Designing a nanobody against a Uma2 family endonuclease

The site on this Uma2 family endonuclease from Nostocales poses a mixed chemical problem. Its loops and strands present hydrophobic side chains alongside charged groups and exposed backbone, so a binder must cover the greasy patches without leaving polar neighbours stranded. The binder here is a 122-residue nanobody. All structures and changes in binding described below are computational predictions, not experimental observations.

Target sequence: MEYSHSSFNKDLEVKHQVYAAAIIPEYWLINLRTLELMVFRFPTGVGFQSREVFKDGEIRSLAFPDVDISVERLLGI

Starting nanobody: QVQLVESGGGVVQAGGSLRLSCAASGSISSNSIWAWYRQAPGNVRRLVAAIQSSGSYPNYEDSVRGRFTISRDNAENTVSLQMNSLKPEDTAIYYCNVLQPRSYYRGSGYSWGQGTQVTVSS

A model of the two together, with the target as the first chain:
Amino acid sequence: MEYSHSSFNKDLEVKHQVYAAAIIPEYWLINLRTLELMVFRFPTGVGFQSREVFKDGEIRSLAFPDVDISVERLLGI
Amino acid sequence: QVQLVESGGGVVQAGGSLRLSCAASGSISSNSIWAWYRQAPGNVRRLVAAIQSSGSYPNYEDSVRGRFTISRDNAENTVSLQMNSLKPEDTAIYYCNVLQPRSYYRGSGYSWGQGTQVTVSS
């Protein structure tokens, strides 16, 4: 797990909201050093079956399937 | 590609029970997640419960935990939601979906059935 301390912008608030809604089937990790969003889905007892990395575009959480979230906005770019 | 048919909704008094069922057809990966969503009047659609195709790792929204049970029939392309101790705030259209690997990350790809209406009267 990689964290970058930049922590107090609007994108962090969006991340917290998404985690609150989807904490078990889906996990989001933001690496502010590499400017990447990692999304983990389909948990097992030892990890996740799906892992994807994004630098741009729009994505949707499992919890709110009709809501587009800007990756650039999450990353502060 | 995946077609979804929800059923089992209806009108029930608070404290009552309903069992929803969802049949899915089309090409479905064995490592998918099966999910129930709901959309209350004036709100966005949101996840209620999810379970892996194997029947493992059920997950629930906090407001339904302990009252709703999601289950898979291993022999069928179906998922069910047993809804007990229903409350007026559970009133919504309920939708199922099948969340396949590498799908639905970008802003496309969700295909929805008609849903099934659940109305809980006080």
């Amino acid at each position: 797990m990689e964290y970058s301390h930049s922590s107090f912008n609007k994108d962090l608030e969006v991340k917290h909201q998404v985690y609150a809604a989807a904490i078990i089937p889906e996990y989001w990790l933001i690496n502010l050093r590499t400017l990447e969003l990692m999304v983990f889905r389909f948990p097992t007892g030892v990890g996740f079956q799906s892992r994807e990395v994004f630098k741009d575009g729009e994505i949707r959480s499992l919890a709110f399937p009709d809501v587009d979230i800007s990756v650039e906005r999450l990353l502060g770019i | 590609q995946v077609q979804l048919v929800e059923s089992g909704g209806g009108v029930v008094q608070a404290g009552g029970s309903l069992r929803l069922s969802c049949a899915a057809s089309g090409s479905i990966s064995s490592n998918s997640i099966w999910a129930w969503y709901r959309q209350a009047p004036g709100n966005v659609r949101r996840l209620v419960a999810a379970i892996q195709s194997s029947g493992s790792y059920p997950n629930y929204e906090d407001s339904v935990r302990g009252r709703f049970t999601i289950s898979r029939d291993n022999a069928e392309n179906t998922v069910s939601l047993q809804m007990n101790s229903l409350k007026p705030e559970d009133t919504a259209i309920y939708y199922c979906n099948v969340l396949q690997p590498r799908s639905y990350y970008r802003g496309s790809g969700y295909s929805w059935g008609q849903g099934t209406q659940v109305t809980v009267s006080s």

Residues are numbered sequentially along each chain, not by an antibody convention. At the start, the nanobody's framework lies against the target loop from Leu62 to Asp66, CDR1 meets target Phe42, CDR2 lies near target Pro25 and Thr44, and CDR3 reaches target Glu52, Phe54 and Arg60. Each step modifies the baseline, meaning the best design so far, and is compared with it.

The first step changes arginine 102 to lysine in CDR3, and predicted affinity stays about the same. Lysine reproduces arginine's packing and salt bridge with target Glu52, which suggests that either positive group can serve this carboxylate. The baseline keeps arginine.

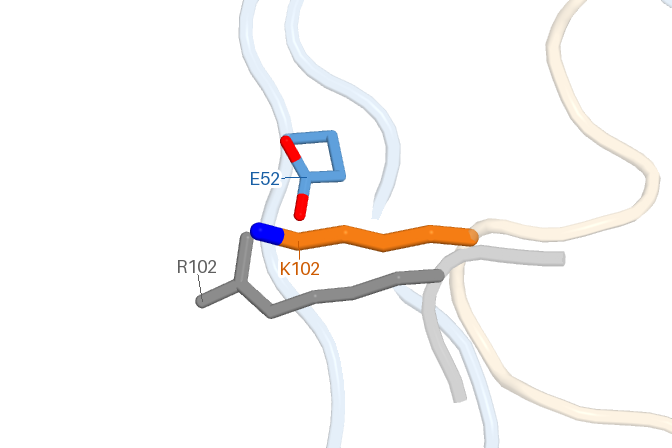
Arginine 102 to lysine beside target Glu52, with the old side chain gray, the new one orange and target residues blue. Only one of the repeated predictions is pictured each time, with dashes for its possible hydrogen bonds; only those that persist from model to model count as bonds in the text.

Changing tyrosine 104 to lysine, also in CDR3, is expected to hurt. The tyrosine only grazes target Arg41 and Arg60. A lysine might be repelled by those positive charges, but the variant cannot be placed reliably on the target, so this remains a guess. It is dropped.

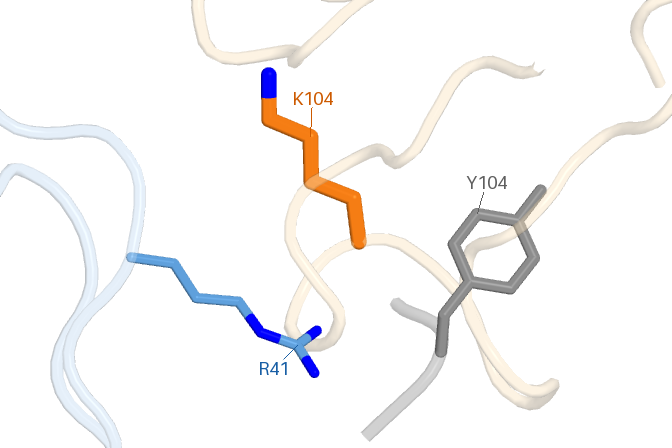
Tyrosine 104 to lysine near target Arg41, with the variant laid onto the earlier design's pose.

With isoleucine 33 to methionine in CDR1, predicted affinity increases. Isoleucine rests on target Phe42 alone, whereas methionine also reaches Pro25 and Leu62. Its longer, unbranched side chain probably follows this hydrophobic surface better, outweighing the loss of a backbone hydrogen bond from binder Gly107 to target Arg60. Met33 joins the baseline.

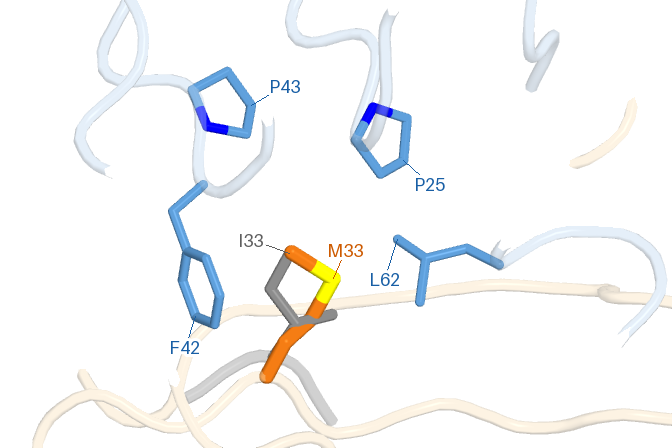
Isoleucine 33 to methionine among target Pro25, Phe42, Pro43 and Leu62.

The next step combines asparagine 59 to alanine in CDR2 with proline 101 to methionine in CDR3, and the predicted effect is neutral. Alanine still touches target Pro25 but gives up asparagine's packing and hydrogen bond at Ile23. Methionine keeps proline's contact with target Phe42 and extends to Gln49 and Ser50. A loss and a gain may cancel, or neither may matter much. The pair is not adopted.

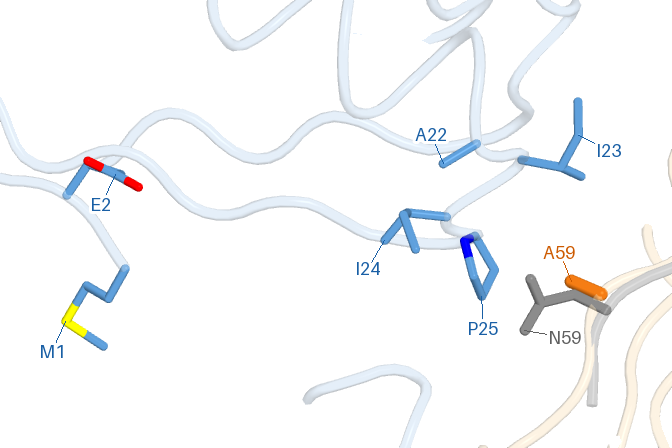
Asparagine 59 to alanine near target Ile23, Ile24 and Pro25.

Tyrosine 57 to phenylalanine in CDR2, together with glycine 107 to methionine in CDR3, is inferior by the score. Phenylalanine still lies against target Ile23 and Thr44 but, lacking a hydroxyl, loses the hydrogen bond to the Thr44 backbone. Methionine settles against target Arg60, while neighbouring binder Arg106 loses its bond to the target Glu58 backbone. Either substitution could be responsible, and neither is kept.

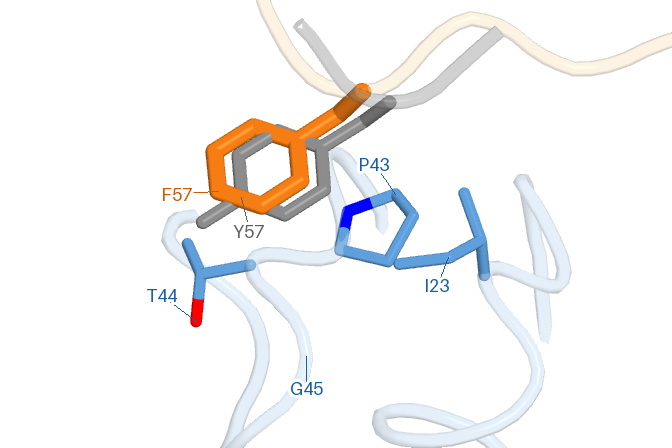
Tyrosine 57 to phenylalanine beside target Ile23, Pro43 and Thr44.

For asparagine 59 to tyrosine, the predicted effect is positive. Tyrosine gives up the contacts with target Ile23 and stays on Pro25. Elsewhere, binder Gln52 gains a hydrogen bond to target Gln49, and framework Val44 meets target Val67. Aromatic rings stack well on proline, so tyrosine may cover Pro25 better than a small side chain can. Tyr59 is carried forward alongside Met33.

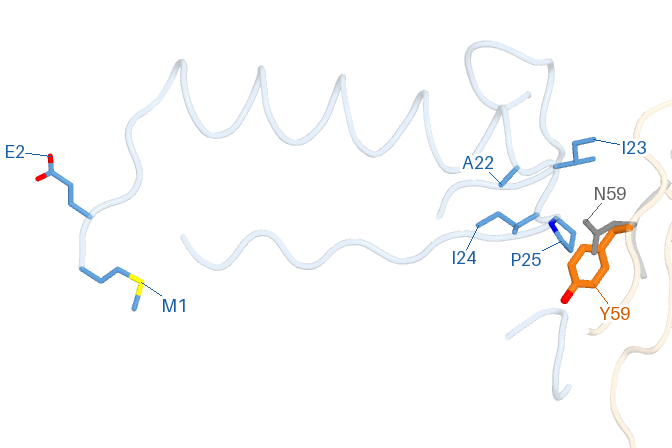
Asparagine 59 to tyrosine near target Ile23, Ile24 and Pro25.

Predicted affinity decreases when leucine 99 to asparagine is paired with tyrosine 105 to threonine, both in CDR3. Asparagine sits closer to target Phe42 and Leu62 than leucine does, though it is a polar partner for them. Tyr105 spreads across target Val39, Arg41, Glu52, Phe54 and Ile59 and bonds backbone to backbone with Arg60, whereas threonine hardly reaches this surface. That lost coverage is a plausible cause, but the effects cannot be separated. The baseline stands.

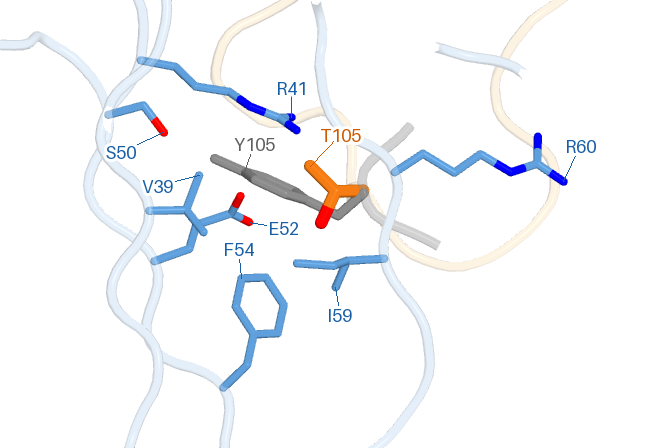
Tyrosine 105 to threonine facing target Val39, Arg41, Glu52, Phe54 and Ile59.

The predicted effect of arginine 102 to proline is negative. Arginine lies against target Ser50 and pairs with Glu52, while proline holds no lasting contact, and adjacent binder Pro101 leaves target Phe42. Unlike lysine, proline removes the charge and constrains the backbone, and either could explain the result. Arginine stays.

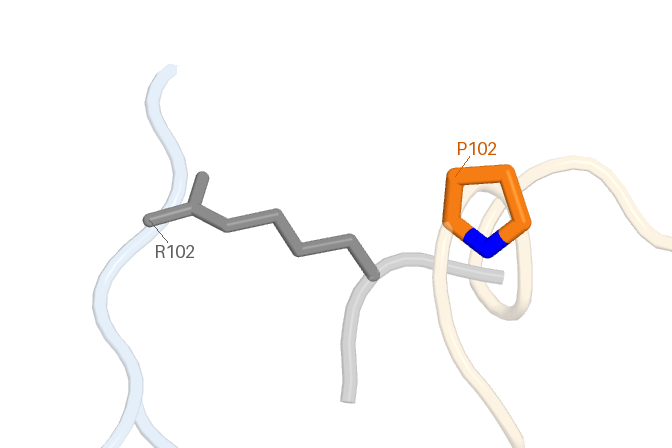
Arginine 102 to proline, with the old binder laid onto the new pose and no target residue close enough to draw.

A variant carrying arginine 106 to leucine in CDR3 is inferior by the score. Arginine rests on target Phe54 and donates hydrogen bonds to the backbone of Asp56 and Glu58. Leucine cannot make such bonds with its side chain and does not even hold the hydrophobic contact. This spot seems to need both reach and a polar tip, and Arg106 is retained.

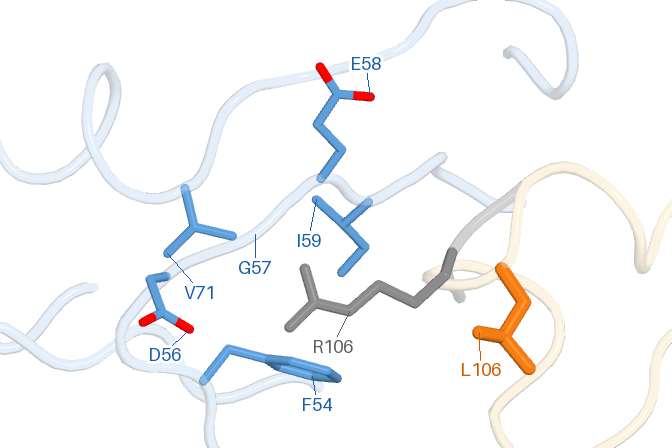
Arginine 106 to leucine near target Phe54, Asp56, Glu58 and Ile59.

Asparagine 31 to serine in CDR1 is expected to make little difference. Both small polar residues merely brush target Phe42 and Gln49, as befits a position at the rim of the interface. The baseline is unchanged.

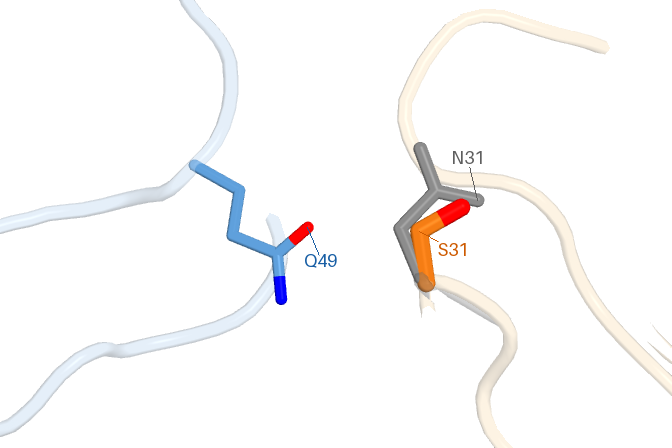
Asparagine 31 to serine near target Gln49.

Making leucine 99 to lysine and glutamine 100 to aspartate together in CDR3 is expected to hurt. Lysine lies against hydrophobic target Leu62, and aspartate loses glutamine's faint contact with target Arg41 and Phe42. Further along, binder residues 101 to 103 lose their polar links to target Ser50, Glu52 and Arg41. The new charges may unsettle the loop, though neither can be singled out. Both are discarded.

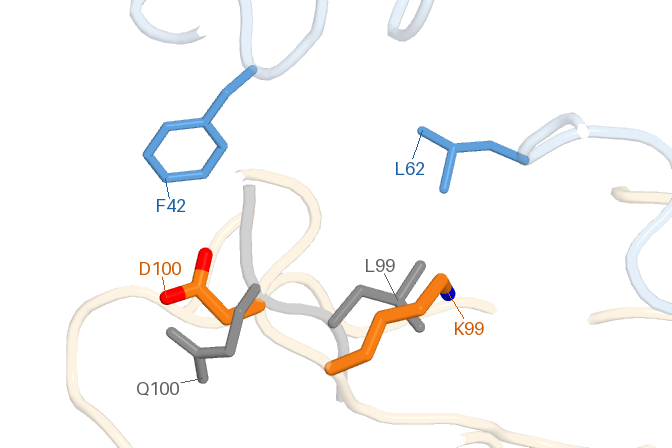
Leucine 99 to lysine and glutamine 100 to aspartate near target Phe42 and Leu62.

With tyrosine 110 to serine in CDR3, predicted affinity decreases. The tyrosine ring lies on target Pro65, and serine appears too short to take its place. Backbone hydrogen bonds from binder Pro101 and Ser103 also disappear, so the ring may help position the loop as well. Tyr110 remains.

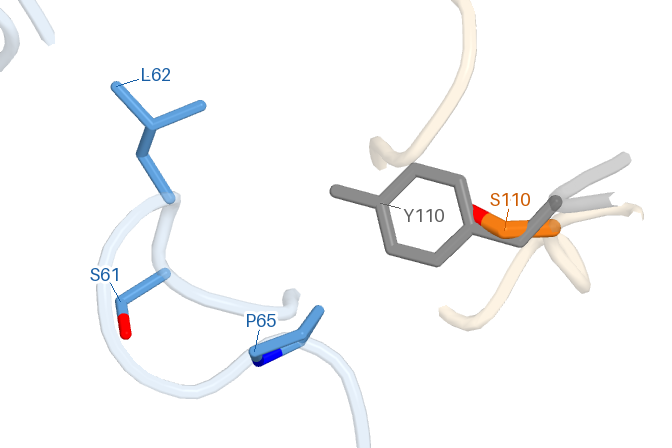
Tyrosine 110 to serine beside target Ser61, Leu62 and Pro65.

Proline 101 to methionine combined with tyrosine 104 to glycine is superior by the score. Methionine covers target Phe42, Gln49 and Ser50, giving up proline's backbone bond to Ser50. Glycine replaces a loosely engaged ring, and its backbone forms a hydrogen bond to target Glu52, while binder Arg102 loses its salt bridge there. A more flexible loop may seat itself better. Met101 has already appeared in a neutral pair, but neither substitution is tested alone, so they share the credit and both enter the baseline.

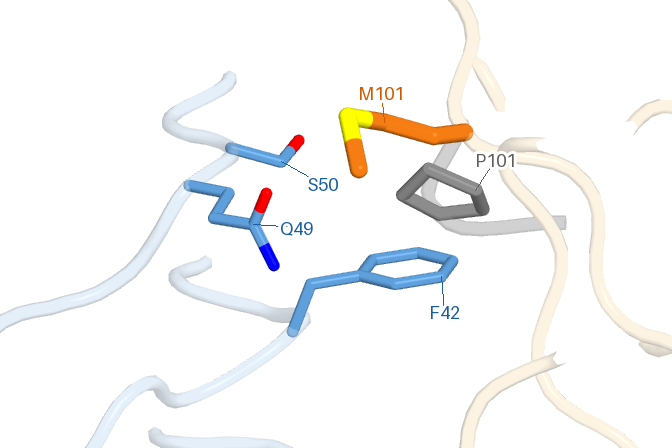
Proline 101 to methionine against target Phe42, Gln49 and Ser50.

For proline 58 to methionine in CDR2, the predicted effect is negative. Both residues only skim target Ile23, so direct contact does not explain it. Binder Gln52 loses its hold on target Phe42 and Gln49, hinting that proline's rigid ring shapes the loop. Proline is kept.

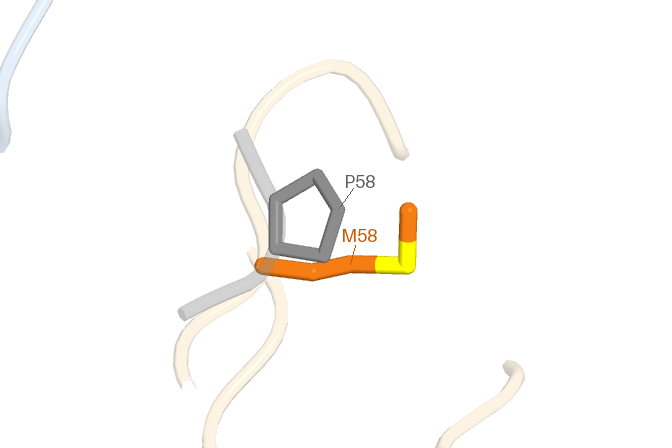
Proline 58 to methionine, with no target residue close enough to draw.

Predicted affinity decreases sharply with tyrosine 57 to isoleucine plus glycine 104 to leucine. Isoleucine keeps tyrosine's contact with target Ile23 but not with Thr44. Leucine loses glycine's backbone bond to target Glu52 and finds no stable contact of its own. Less coverage in CDR2 and more bulk in CDR3 could both contribute, and the pair is rejected.

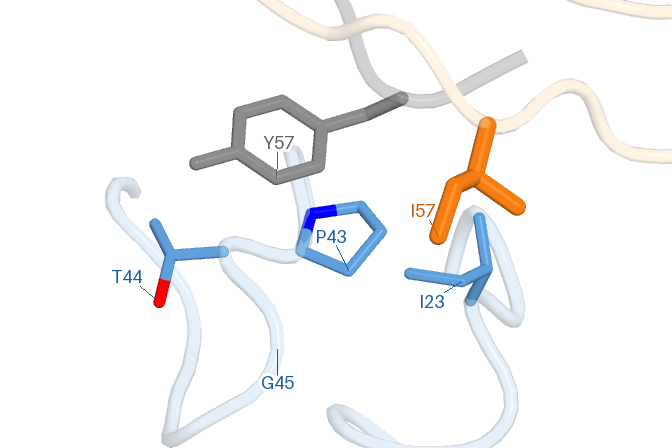
Tyrosine 57 to isoleucine beside target Ile23, Pro43 and Thr44.

Methionine 33 to tyrosine is expected to hurt. Tyrosine keeps the contacts with target Pro25 and Phe42 and adds Leu62, which methionine no longer reaches in this baseline. However, binder Gln52 and Leu99 come away from Phe42, and binder Tyr37 stops packing against Leu62. The rigid ring probably crowds neighbours that methionine can accommodate. Met33 stays.

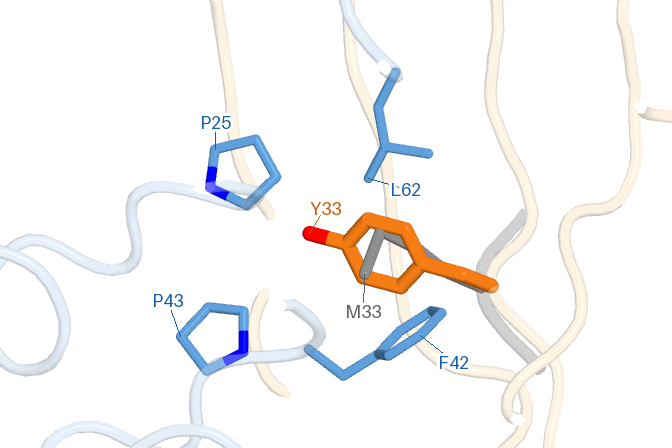
Methionine 33 to tyrosine among target Pro25, Phe42, Pro43 and Leu62.

Serine 32 to tryptophan in CDR1 is inferior by the score. Despite its size, tryptophan makes no more than serine's glancing contact with target Phe42. Binder Tyr37, Tyr59 and Leu99 each lose some packing, so the bulk may disturb the fit indirectly. Serine is retained.

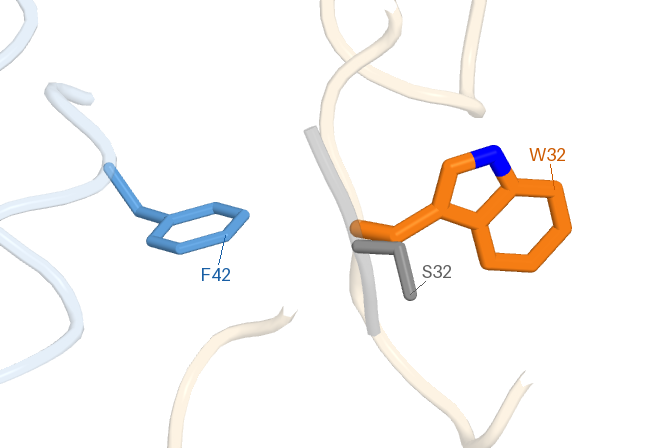
Serine 32 to tryptophan near target Phe42.

The predicted effect of proline 58 to lysine is strongly negative. Lysine loses even proline's slight contact with target Ile23. Adjacent binder Tyr57 shifts from target Thr44 toward Pro25 and Pro43, and binder Gln52 loses its bond to target Gln49. As with methionine here, a change in loop shape is the likely reason. The baseline keeps Pro58.

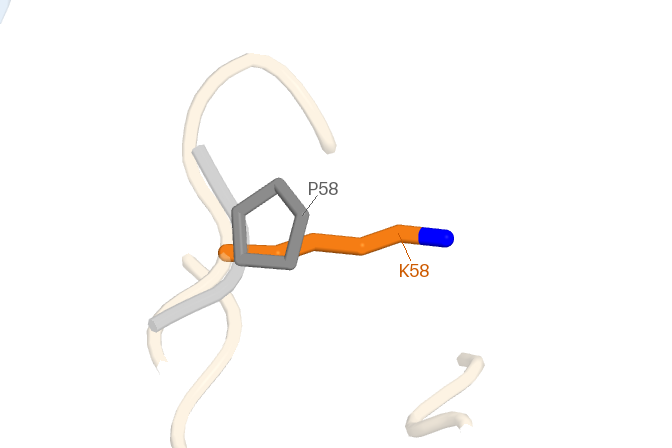
Proline 58 to lysine, with no target residue close enough to draw.

The best design overall carries isoleucine 33 to methionine, asparagine 59 to tyrosine, proline 101 to methionine and tyrosine 104 to glycine. Its predicted affinity is far higher than that of the starting nanobody, and its modelled interface is of moderate confidence.

Final nanobody: QVQLVESGGGVVQAGGSLRLSCAASGSISSNSMWAWYRQAPGNVRRLVAAIQSSGSYPYYEDSVRGRFTISRDNAENTVSLQMNSLKPEDTAIYYCNVLQMRSGYRGSGYSWGQGTQVTVSS

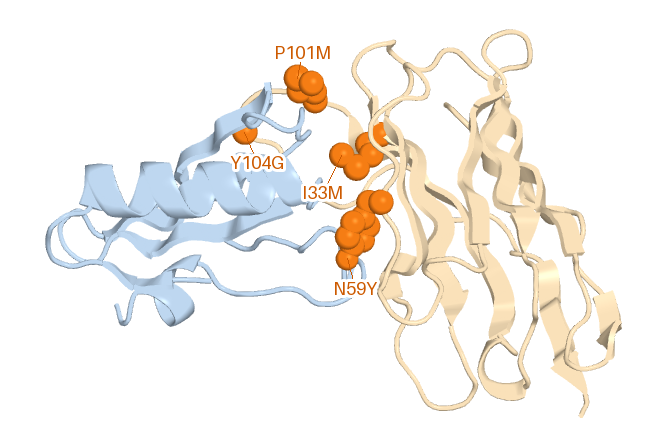
The whole final complex, with the target pale blue, the binder pale orange and side chains that differ from the start as orange spheres.

Against this target, the predictions favor flexible hydrophobic side chains around target Phe42, with methionine at binder position 33 and, jointly with glycine at 104, at 101. They favor tyrosine at binder positions 59 and 110, near target Pro25 and Pro65, and arginine at 106 to lie on target Phe54 and bond to the Asp56 and Glu58 backbone. Binder Tyr57, Leu99 and Tyr105 look worth keeping, although they are only ever replaced in pairs. Framework Tyr37, Arg45, Leu47 and Trp112 grip the target's Leu62 to Asp66 loop but are untested. Lysine can stand in for Arg102, and the best design manages without that salt bridge.

The predictions argue against bulky aromatics at binder positions 32 and 33, proline at 102, lysine and possibly leucine at 104, and replacing Pro58, which seems to matter for shape even though it scarcely meets the target.